Reading the interface between a minibinder and a TIGR03118 family protein

Our starting design is an 89-residue minibinder that lays its first strand alongside a strand of the target, a TIGR03118 family protein from an Acidobacteriota bacterium. Every structure and every effect on binding here is computed, not measured.

Target sequence: MPSPPTMRAIKWICITDTSLPAGFAPFGIRDLGGLVYVAFASSSGAAVGLIDIFKENGTFVKRLTHGAPLNQPWRFAAAPSNFGPLSNTLLVSNNTNSGTINGFNATTGQFVGAVKDTIGKVIYPNRRDGRERRIHVVF

Starting binder sequence: EILKVFVTPANQDGDPAFFALRVRNVKTGEISYIYKFVNEDGKVLEVTMTPEGKVSVTSENLSEDDLKLAMELIKEGMEKFKELEAAEQ

Co-folded model of the target and the binder:
């Protein structure tokens, strides 16, 4: 084995959203398809949030969406084309025990629906029931 | 008020996430630096530093490995602001 690997080639990005409302702070981030999605959570714990999109150079693209059903949003995935009603949406998970994974239109930010299991039941991936589970298909 | 943010979207997965913030208290005008580490389970370490060197720490239950990584990222974030502020003069 070579010397301890640099666990990551850390890419630092300087971002600024001058329109960010007071009381929000960043909580999640992911690069999907060359765009950087940042989730902002309420610093007070209010059941809201917002999602910004930046280019990889840090340039602000847009506020994709804000408000309910976001609630401490943090993780992102791009839903595949064979994902039923949520196909090709941006999936955003909420970091709460009762939080869901929600799909938003990736262009307009319109809420489309919550992720459900194969029988149509809403999935709560962060629910504490002895052992927390993550939805690996949503990644 | 958030003035500047340096982020590391750690590789393609974005886990763990790290945010280095330069903020201004809108009531007092005082500048502070906030370093926020969010691990793969959503647990947070937040470190606030004033220019006078006062340090405030809030930490959820994080592993020793997470804390080691967070400390490394905090050091890097501090260097990023040092570089930025030298350029700003």
């Amino acid at each position: 084995m070579p010397s301890p690997p640099t666990m990551r080639a850390i890419k630092w990005i300087c971002i600024t959203d001058t329109s960010l409302p007071a009381g929000f702070a960043p909580f999640g981030i992911r690069d999907l398809g060359g765009l950087v999605y940042v989730a902002f959570a309420s610093s007070s714990g209010a059941a809201v949030g917002l999602i910004d999109i930046f280019k990889e150079n840090g340039t602000f693209v847009k506020r994709l969406t804000h408000g309910a059903p976001l609630n401490q949003p943090w993780r992102f995935a791009a839903a595949p084309s064979n994902f039923g009603p949520l196909s090709n949406t941006l999936l955003v998970s909420n970091n709460t025990n009762s939080g869901t994974i929600n799909g938003f239109n990736a262009t307009t930010g319109q809420f489309v629906g919550a992720v459900k299991d194969t029988i149509g039941k809403v999935i709560y991936p962060n629910r504490r029931d002895g052992r927390e589970r993550r939805i690996h298909v949503v990644f | 008020e958030i003035l500047k943010v340096f982020v590391t979207p750690a590789n393609q997965d974005g886990d763990p996430a790290f945010f280095a913030l330069r903020v201004r208290n809108v009531k007092t005008g005082e500048i502070s630096y906030i370093y926020k580490f969010v691990n793969e389970d959503g647990k947070v370490l937040e470190v606030t530093m004033t220019p006078e060197g006062k340090v405030s720490v809030t930490s959820e239950n994080l592993s020793e490995d997470d804390l080691k990584l967070a400390m490394e990222l905090i050091k890097e974030g501090m260097e990023k602001f040092k570089e930025l502020e030298a350029a700003e003069q």

Binder V5 and V7 form backbone hydrogen bonds with target I15 and I13. Binder F6, T8, F18, E76 and K80 gather around target W12, while binder F19 covers target P26 through I29. In a binder loop, D13 and D15 form salt bridges with target R30 and R75. Each step modifies the baseline, the best design so far, and every replacement is in the binder.

Does F to I at position 19 strengthen binding to the target?

Prediction: No, binding gets weaker. On the binder's second strand, isoleucine still meets target P26, F27 and I29 but misses G28, and the salt bridges to target R30 and R75 disappear. Glycine has no side chain, so a broad ring probably covers this spot better. We keep F19.

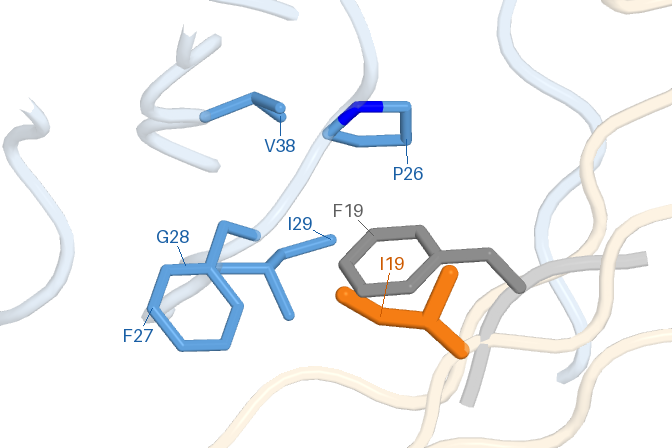
F to I at position 19, with the old side chain gray, the new one orange, and target P26, F27, G28, I29 and V38 blue. Dashes in these pictures mark polar contacts in a single prediction; the discussion ignores those that don't recur across predictions.

Does E to V at position 40 weaken or strengthen binding?

Prediction: It weakens binding greatly. Binder E40, in a loop, hydrogen bonds through its backbone to target R75, whereas the variant cannot be placed reliably. Valine has the same backbone atoms, so that bond alone is no explanation; perhaps the loop needs a polar or more flexible residue.

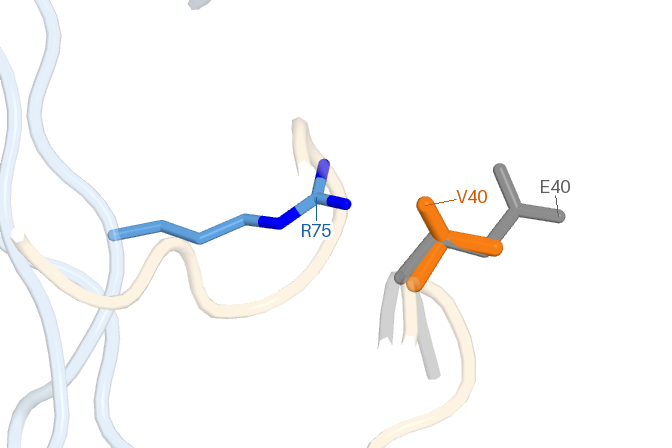
E to V at position 40, overlaid on the earlier pose beside target R75.

Where does the variant with N to D at position 11 land relative to the baseline?

Prediction: On par. This first-strand asparagine only grazes target R8, and aspartate finds no lasting partner, so there seems little to lose. Binder V44 picks up contact with target F27, but the baseline stands.

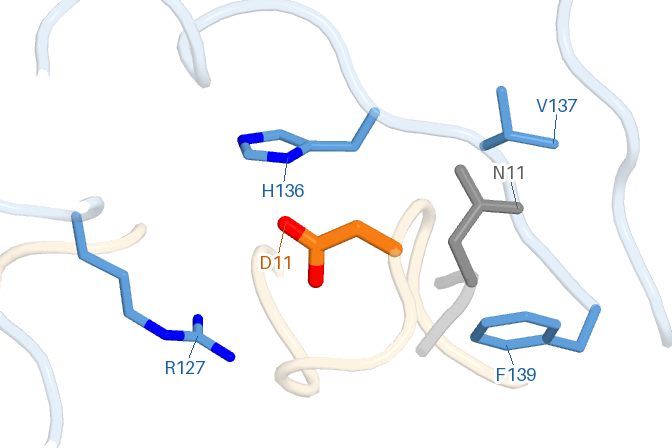
N to D at position 11, with the old binder overlaid on the new pose, near target R127, H136, V137 and F139.

After F to H at position 6, does the binder hold the target more or less avidly?

Prediction: Less avidly, it seems. From the first strand, phenylalanine rests against target W12 and C14, while histidine keeps only C14. Binder L73 gains contact with target I10, but the bridge to target R30 goes. The smaller, more polar ring is probably a poorer partner for tryptophan.

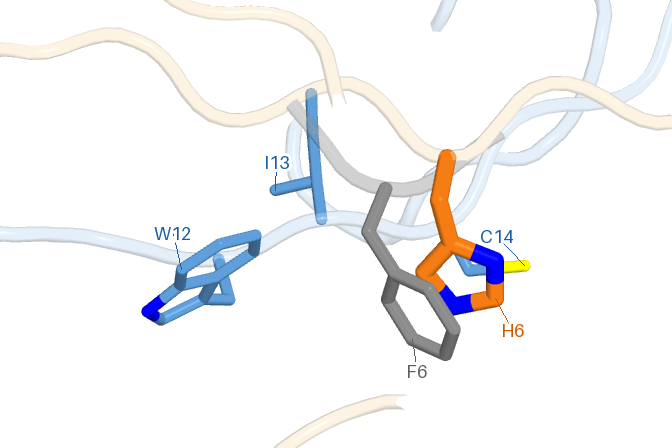
F to H at position 6, with target W12, I13 and C14.

Does K to V at position 36 strengthen binding?

Prediction: No, binding gets much weaker. Lysine reaches from the binder's third strand to hydrogen bond with the backbone of target P26. Valine's short side chain cannot donate that bond, which may be why no dependable binding arrangement emerges.

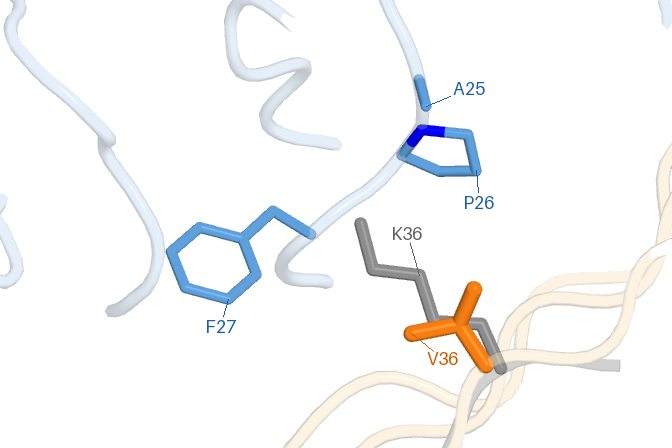
K to V at position 36, overlaid on the earlier pose beside target A25, P26 and F27.

Do F to K at position 6, D to E at position 15 and E to L at position 40 together weaken or strengthen binding?

Prediction: They weaken it sharply. The original residues pack against target W12 and C14 and bond with target R75, and without them the binder's placement becomes uncertain. Positions 6 and 40 are each sensitive alone, but we cannot divide the blame here.

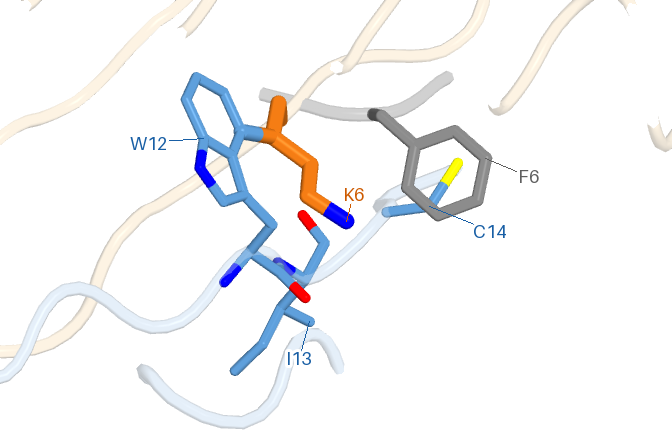
F to K at position 6, with target W12, I13 and C14.

Where does L to Y at position 3 leave us relative to the baseline?

Prediction: Far below it. Leucine, in the binder's opening loop, merely brushes target T16, and tyrosine makes no consistent contact. Binder V38 also loses touch with target W74, but these small changes do not account for so large a drop.

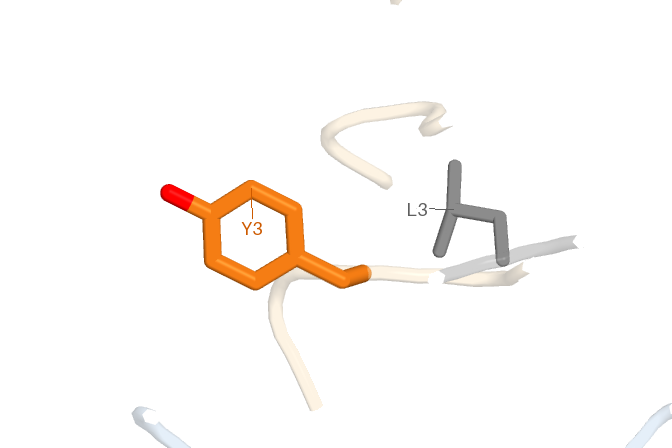
L to Y at position 3, with the old binder overlaid on the new pose and no target residue close enough to draw.

After D to W at position 41, does the binder bind more or less avidly?

Prediction: Apparently neither; binding looks unchanged. Either loop residue only skims target W74 and N95, and aspartate's faint touch on target R134 is lost. A large ring presumably adds little unless it is buried. The starting design remains our baseline.

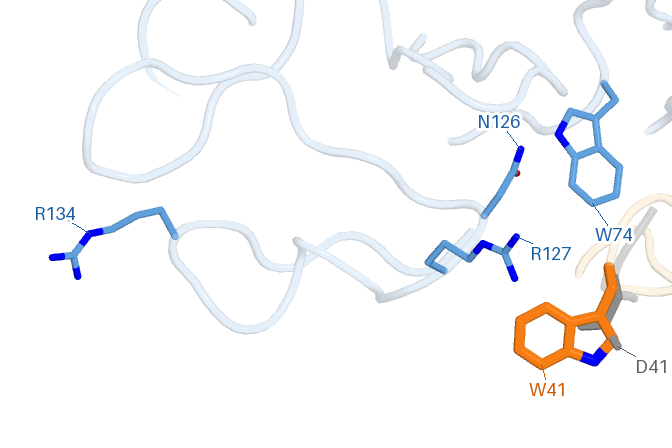
D to W at position 41, with target W74, N126, R127 and R134.

Do F to Q at position 6, K to L at position 36 and L to F at position 73 strengthen binding?

Prediction: No, binding gets far weaker, and no trustworthy complex is found. Gone are the ring against target W12 and C14 and the amine that bonds to target P26. These plausibly matter more than binder L73, a helix residue at the fringe of target I10 and W12, though this step cannot separate them.

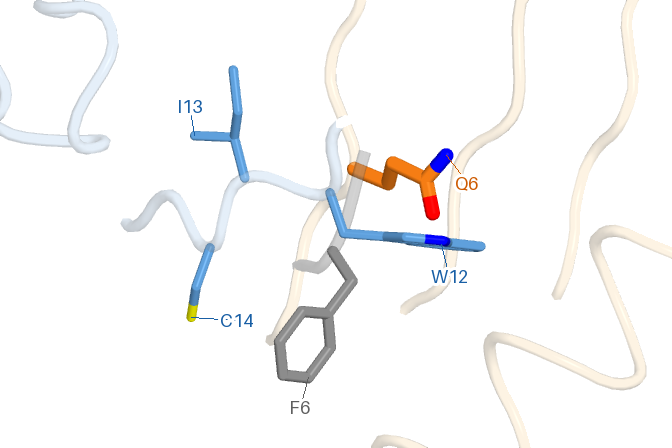
F to Q at position 6, overlaid on the earlier pose beside target W12, I13 and C14.

Does F to Y at position 19 weaken or strengthen binding?

Prediction: It weakens binding. The binder docks differently, with tyrosine leaving target P26, F27 and G28 to lie against I29, R30 and D31 and hydrogen bond to the D31 backbone. Recall the isoleucine result: the original patch seems to prefer a side chain that is both flat and wholly nonpolar.

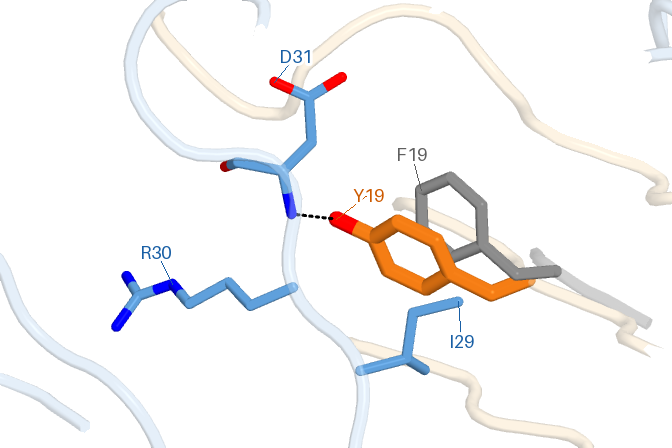
F to Y at position 19, with the old binder overlaid on the new pose, near target I29, R30 and D31.

Where does the variant with L to K at position 73 land relative to the baseline?

Prediction: On par. Leucine lightly touches target I10 and W12, lysine only W12, and binder T8 loses its packing against target I10. This helix position is probably exposed enough to accept a charge. The replacement is not carried forward.

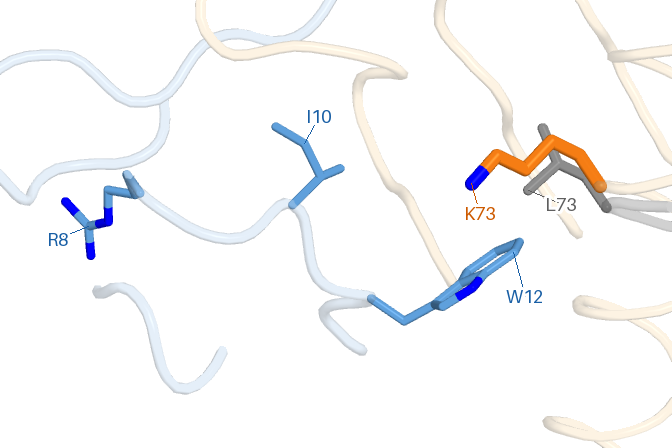
L to K at position 73, with target R8, I10 and W12.

After I to K at position 2, D to W at position 13 and L to D at position 73, does the binder bind more or less avidly?

Prediction: Much less avidly, it seems. The binder shifts, and formerly marginal positions engage: its K2 packs against target T16 and its D73 pairs with target R8. However, binder W13 finds nothing to replace the bridge to target R30, and binder P9, D15 and K36 lose their holds on target I29, R75 and P26, respectively. The combined losses apparently outweigh the gains.

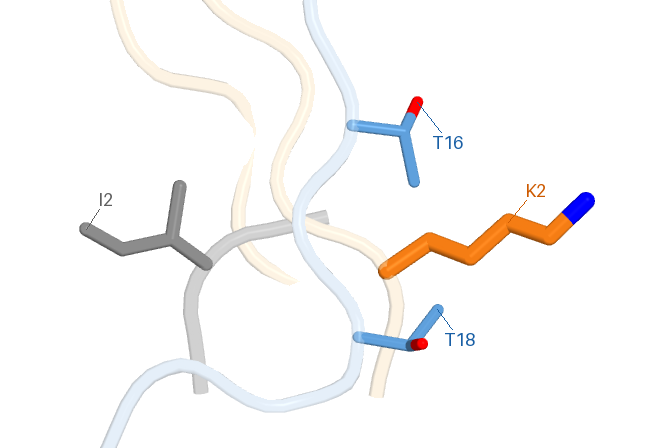
I to K at position 2, with the old binder overlaid on the new pose, near target T16 and T18.

Does L to V at position 73 strengthen binding?

Prediction: No, binding gets weaker. Both residues scarcely reach target I10 and W12, so the contacts offer no reason. Valine branches close to the backbone and suits a helix less well than leucine or the tolerated lysine, which may be the difference.

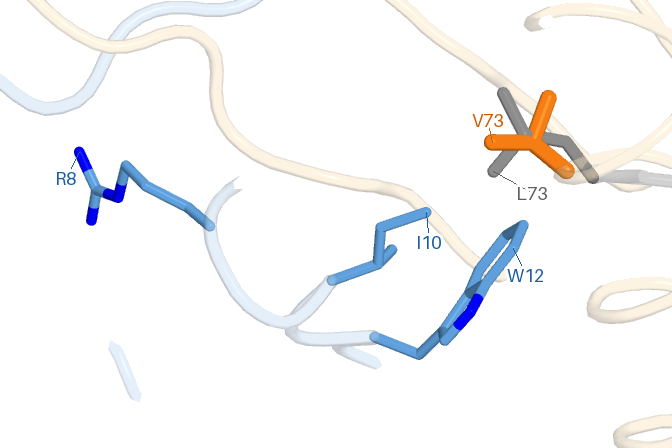
L to V at position 73, with target R8, I10 and W12.

Does F to H at position 18 weaken or strengthen binding?

Prediction: It weakens binding severely. Histidine on the second strand still lies against target W12, yet the salt bridges from binder D13 and D15 to target R30 and R75 vanish. Phenylalanine may help hold that neighboring loop in place.

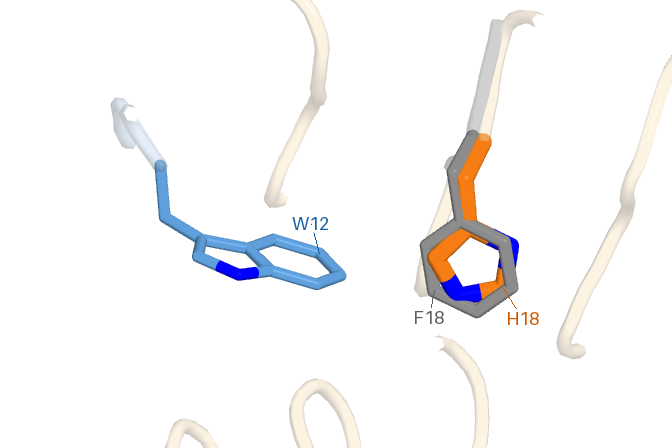
F to H at position 18, with target W12.

Where do Q to L at position 12, K to E at position 36 and E to Q at position 40 put us relative to the baseline?

Prediction: Far below it. In a different pose, binder position 12 moves from the edge of target R30 and D31 onto G33. Position 36 trades its bond to target P26 for packing against I29, and position 40 leaves target R75 to graze P5. Losing these anchors may let the binder wander, but no single replacement is isolated. Our baseline is still the starting design.

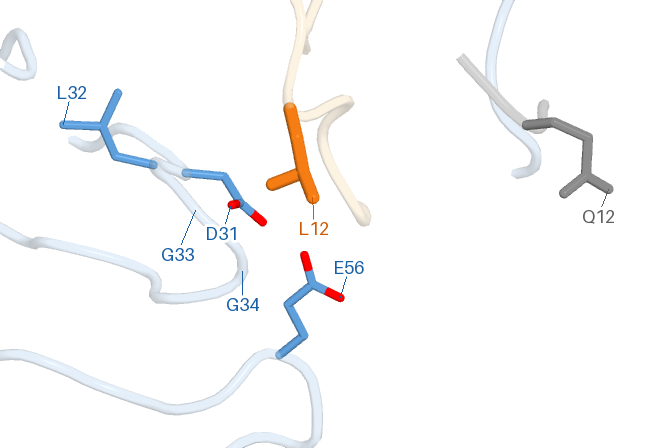
Q to L at position 12, with the old binder overlaid on the new pose, near target D31, L32, G33, G34 and E56.

After V to Q at position 5, does the binder bind more or less avidly?

Prediction: More avidly, it seems. Valine pairs with and packs against target I15, whereas glutamine only brushes target C14, I15 and T16. Look at its neighbors, though. Binder F6 leaves target W12 and C14, takes over the backbone bond to target I15, and packs against target I15, P26 and F40. Binder T8 replaces V7 opposite target I13. The strand has slid by one residue, and the gain probably comes from this new alignment more than from glutamine's own contacts. This variant becomes the baseline.

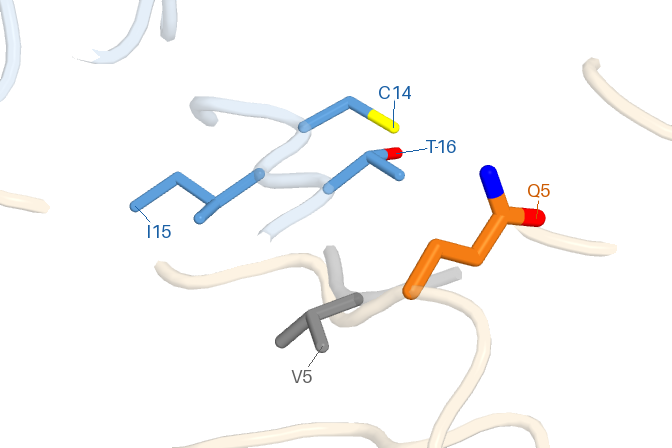
V to Q at position 5, with target C14, I15 and T16.

Does L to D at position 3 strengthen binding?

Prediction: No, binding gets weaker. In the new baseline, binder L3 nestles against target L20. Aspartate makes no stable contact, probably because a charge suits that greasy neighbor poorly, and binder A10 loses its packing against target I13. The baseline keeps L3.

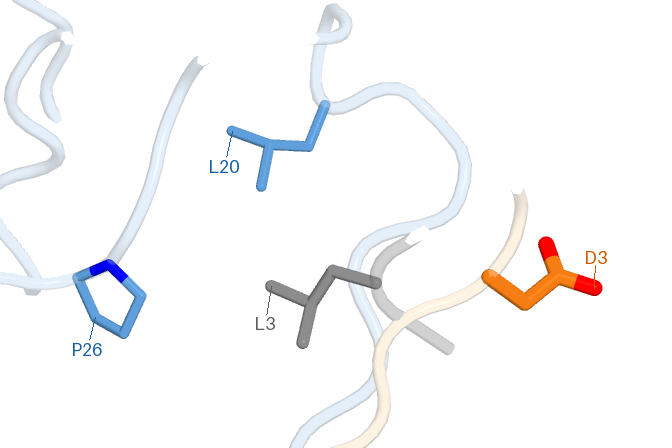
L to D at position 3, with target L20 and P26.

Do L to D at position 3, F to L at position 6 and P to F at position 9 together weaken or strengthen binding?

Prediction: They strengthen it. Binder D3 again gives up target L20, and binder L6 only skirts target I15, T16 and L20. The strand slides two residues further, so binder T8 and A10 now pair with target I15 and I13. Where proline meets only target W12, binder F9 covers W12 and C14, taking over from binder V7. Removing proline, which lacks a backbone NH, may help the strand pair here, but only the trio can take credit. Notice that a replacement that is unfavorable alone can belong to a favorable combination. All three are kept.

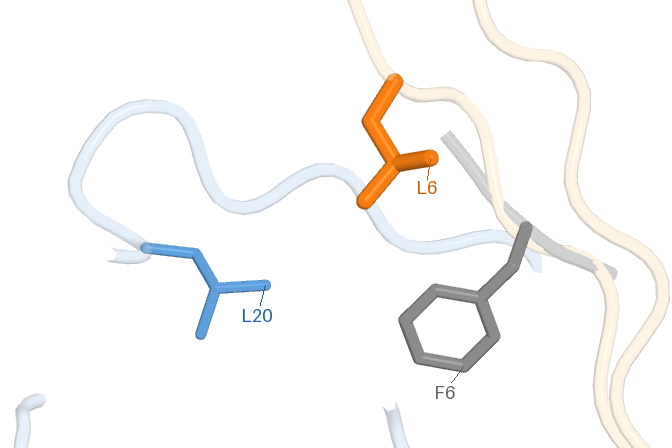
F to L at position 6, with the old binder overlaid on the new pose, near target L20.

The best design overall carries L to D at position 3, V to Q at position 5, F to L at position 6 and P to F at position 9. It is predicted to bind far better than the start, with a confidently modelled interface.

Final binder sequence: EIDKQLVTFANQDGDPAFFALRVRNVKTGEISYIYKFVNEDGKVLEVTMTPEGKVSVTSENLSEDDLKLAMELIKEGMEKFKELEAAEQ

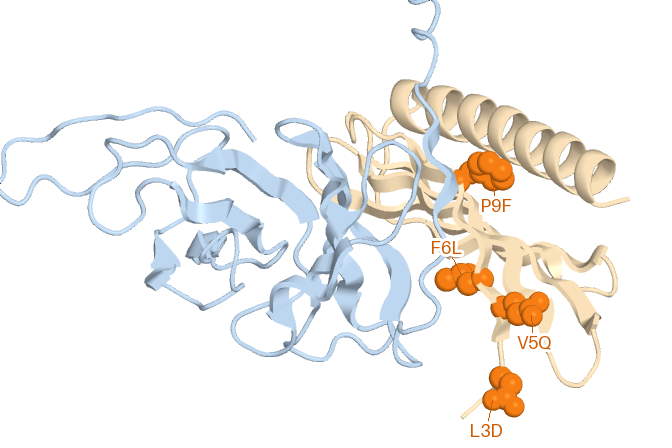
The whole final complex, with the target pale blue, the binder pale orange, and side chains that differ from the start as orange spheres.

What, then, does this target want? The predictions favor a strand whose backbone pairs with target I15 and I13, best seen with binder T8 and A10, followed by a polar Q12 bonding to target K11 and D31. They favor phenylalanine against target W12 and C14, supplied first by binder position 6 and finally by position 9, with binder F18, E76 and K80 also surrounding that tryptophan. Over target P26 through I29 they favor phenylalanine at binder position 19, supported by nonpolar L21, V38 and V44, and lysine at position 36 reaching the target P26 backbone. Glutamate is favored at binder position 40, whose backbone meets target R75.

The predictions argue against histidine in place of the rings around target W12, isoleucine or tyrosine at binder position 19, and valine at positions 36, 40 or 73. Peripheral binder positions 11 and 41 tolerate the replacements tried without gaining anything, but position 3 warns us that light contact does not guarantee freedom. Judge any replacement in or near the first strand by how the whole strand then lines up.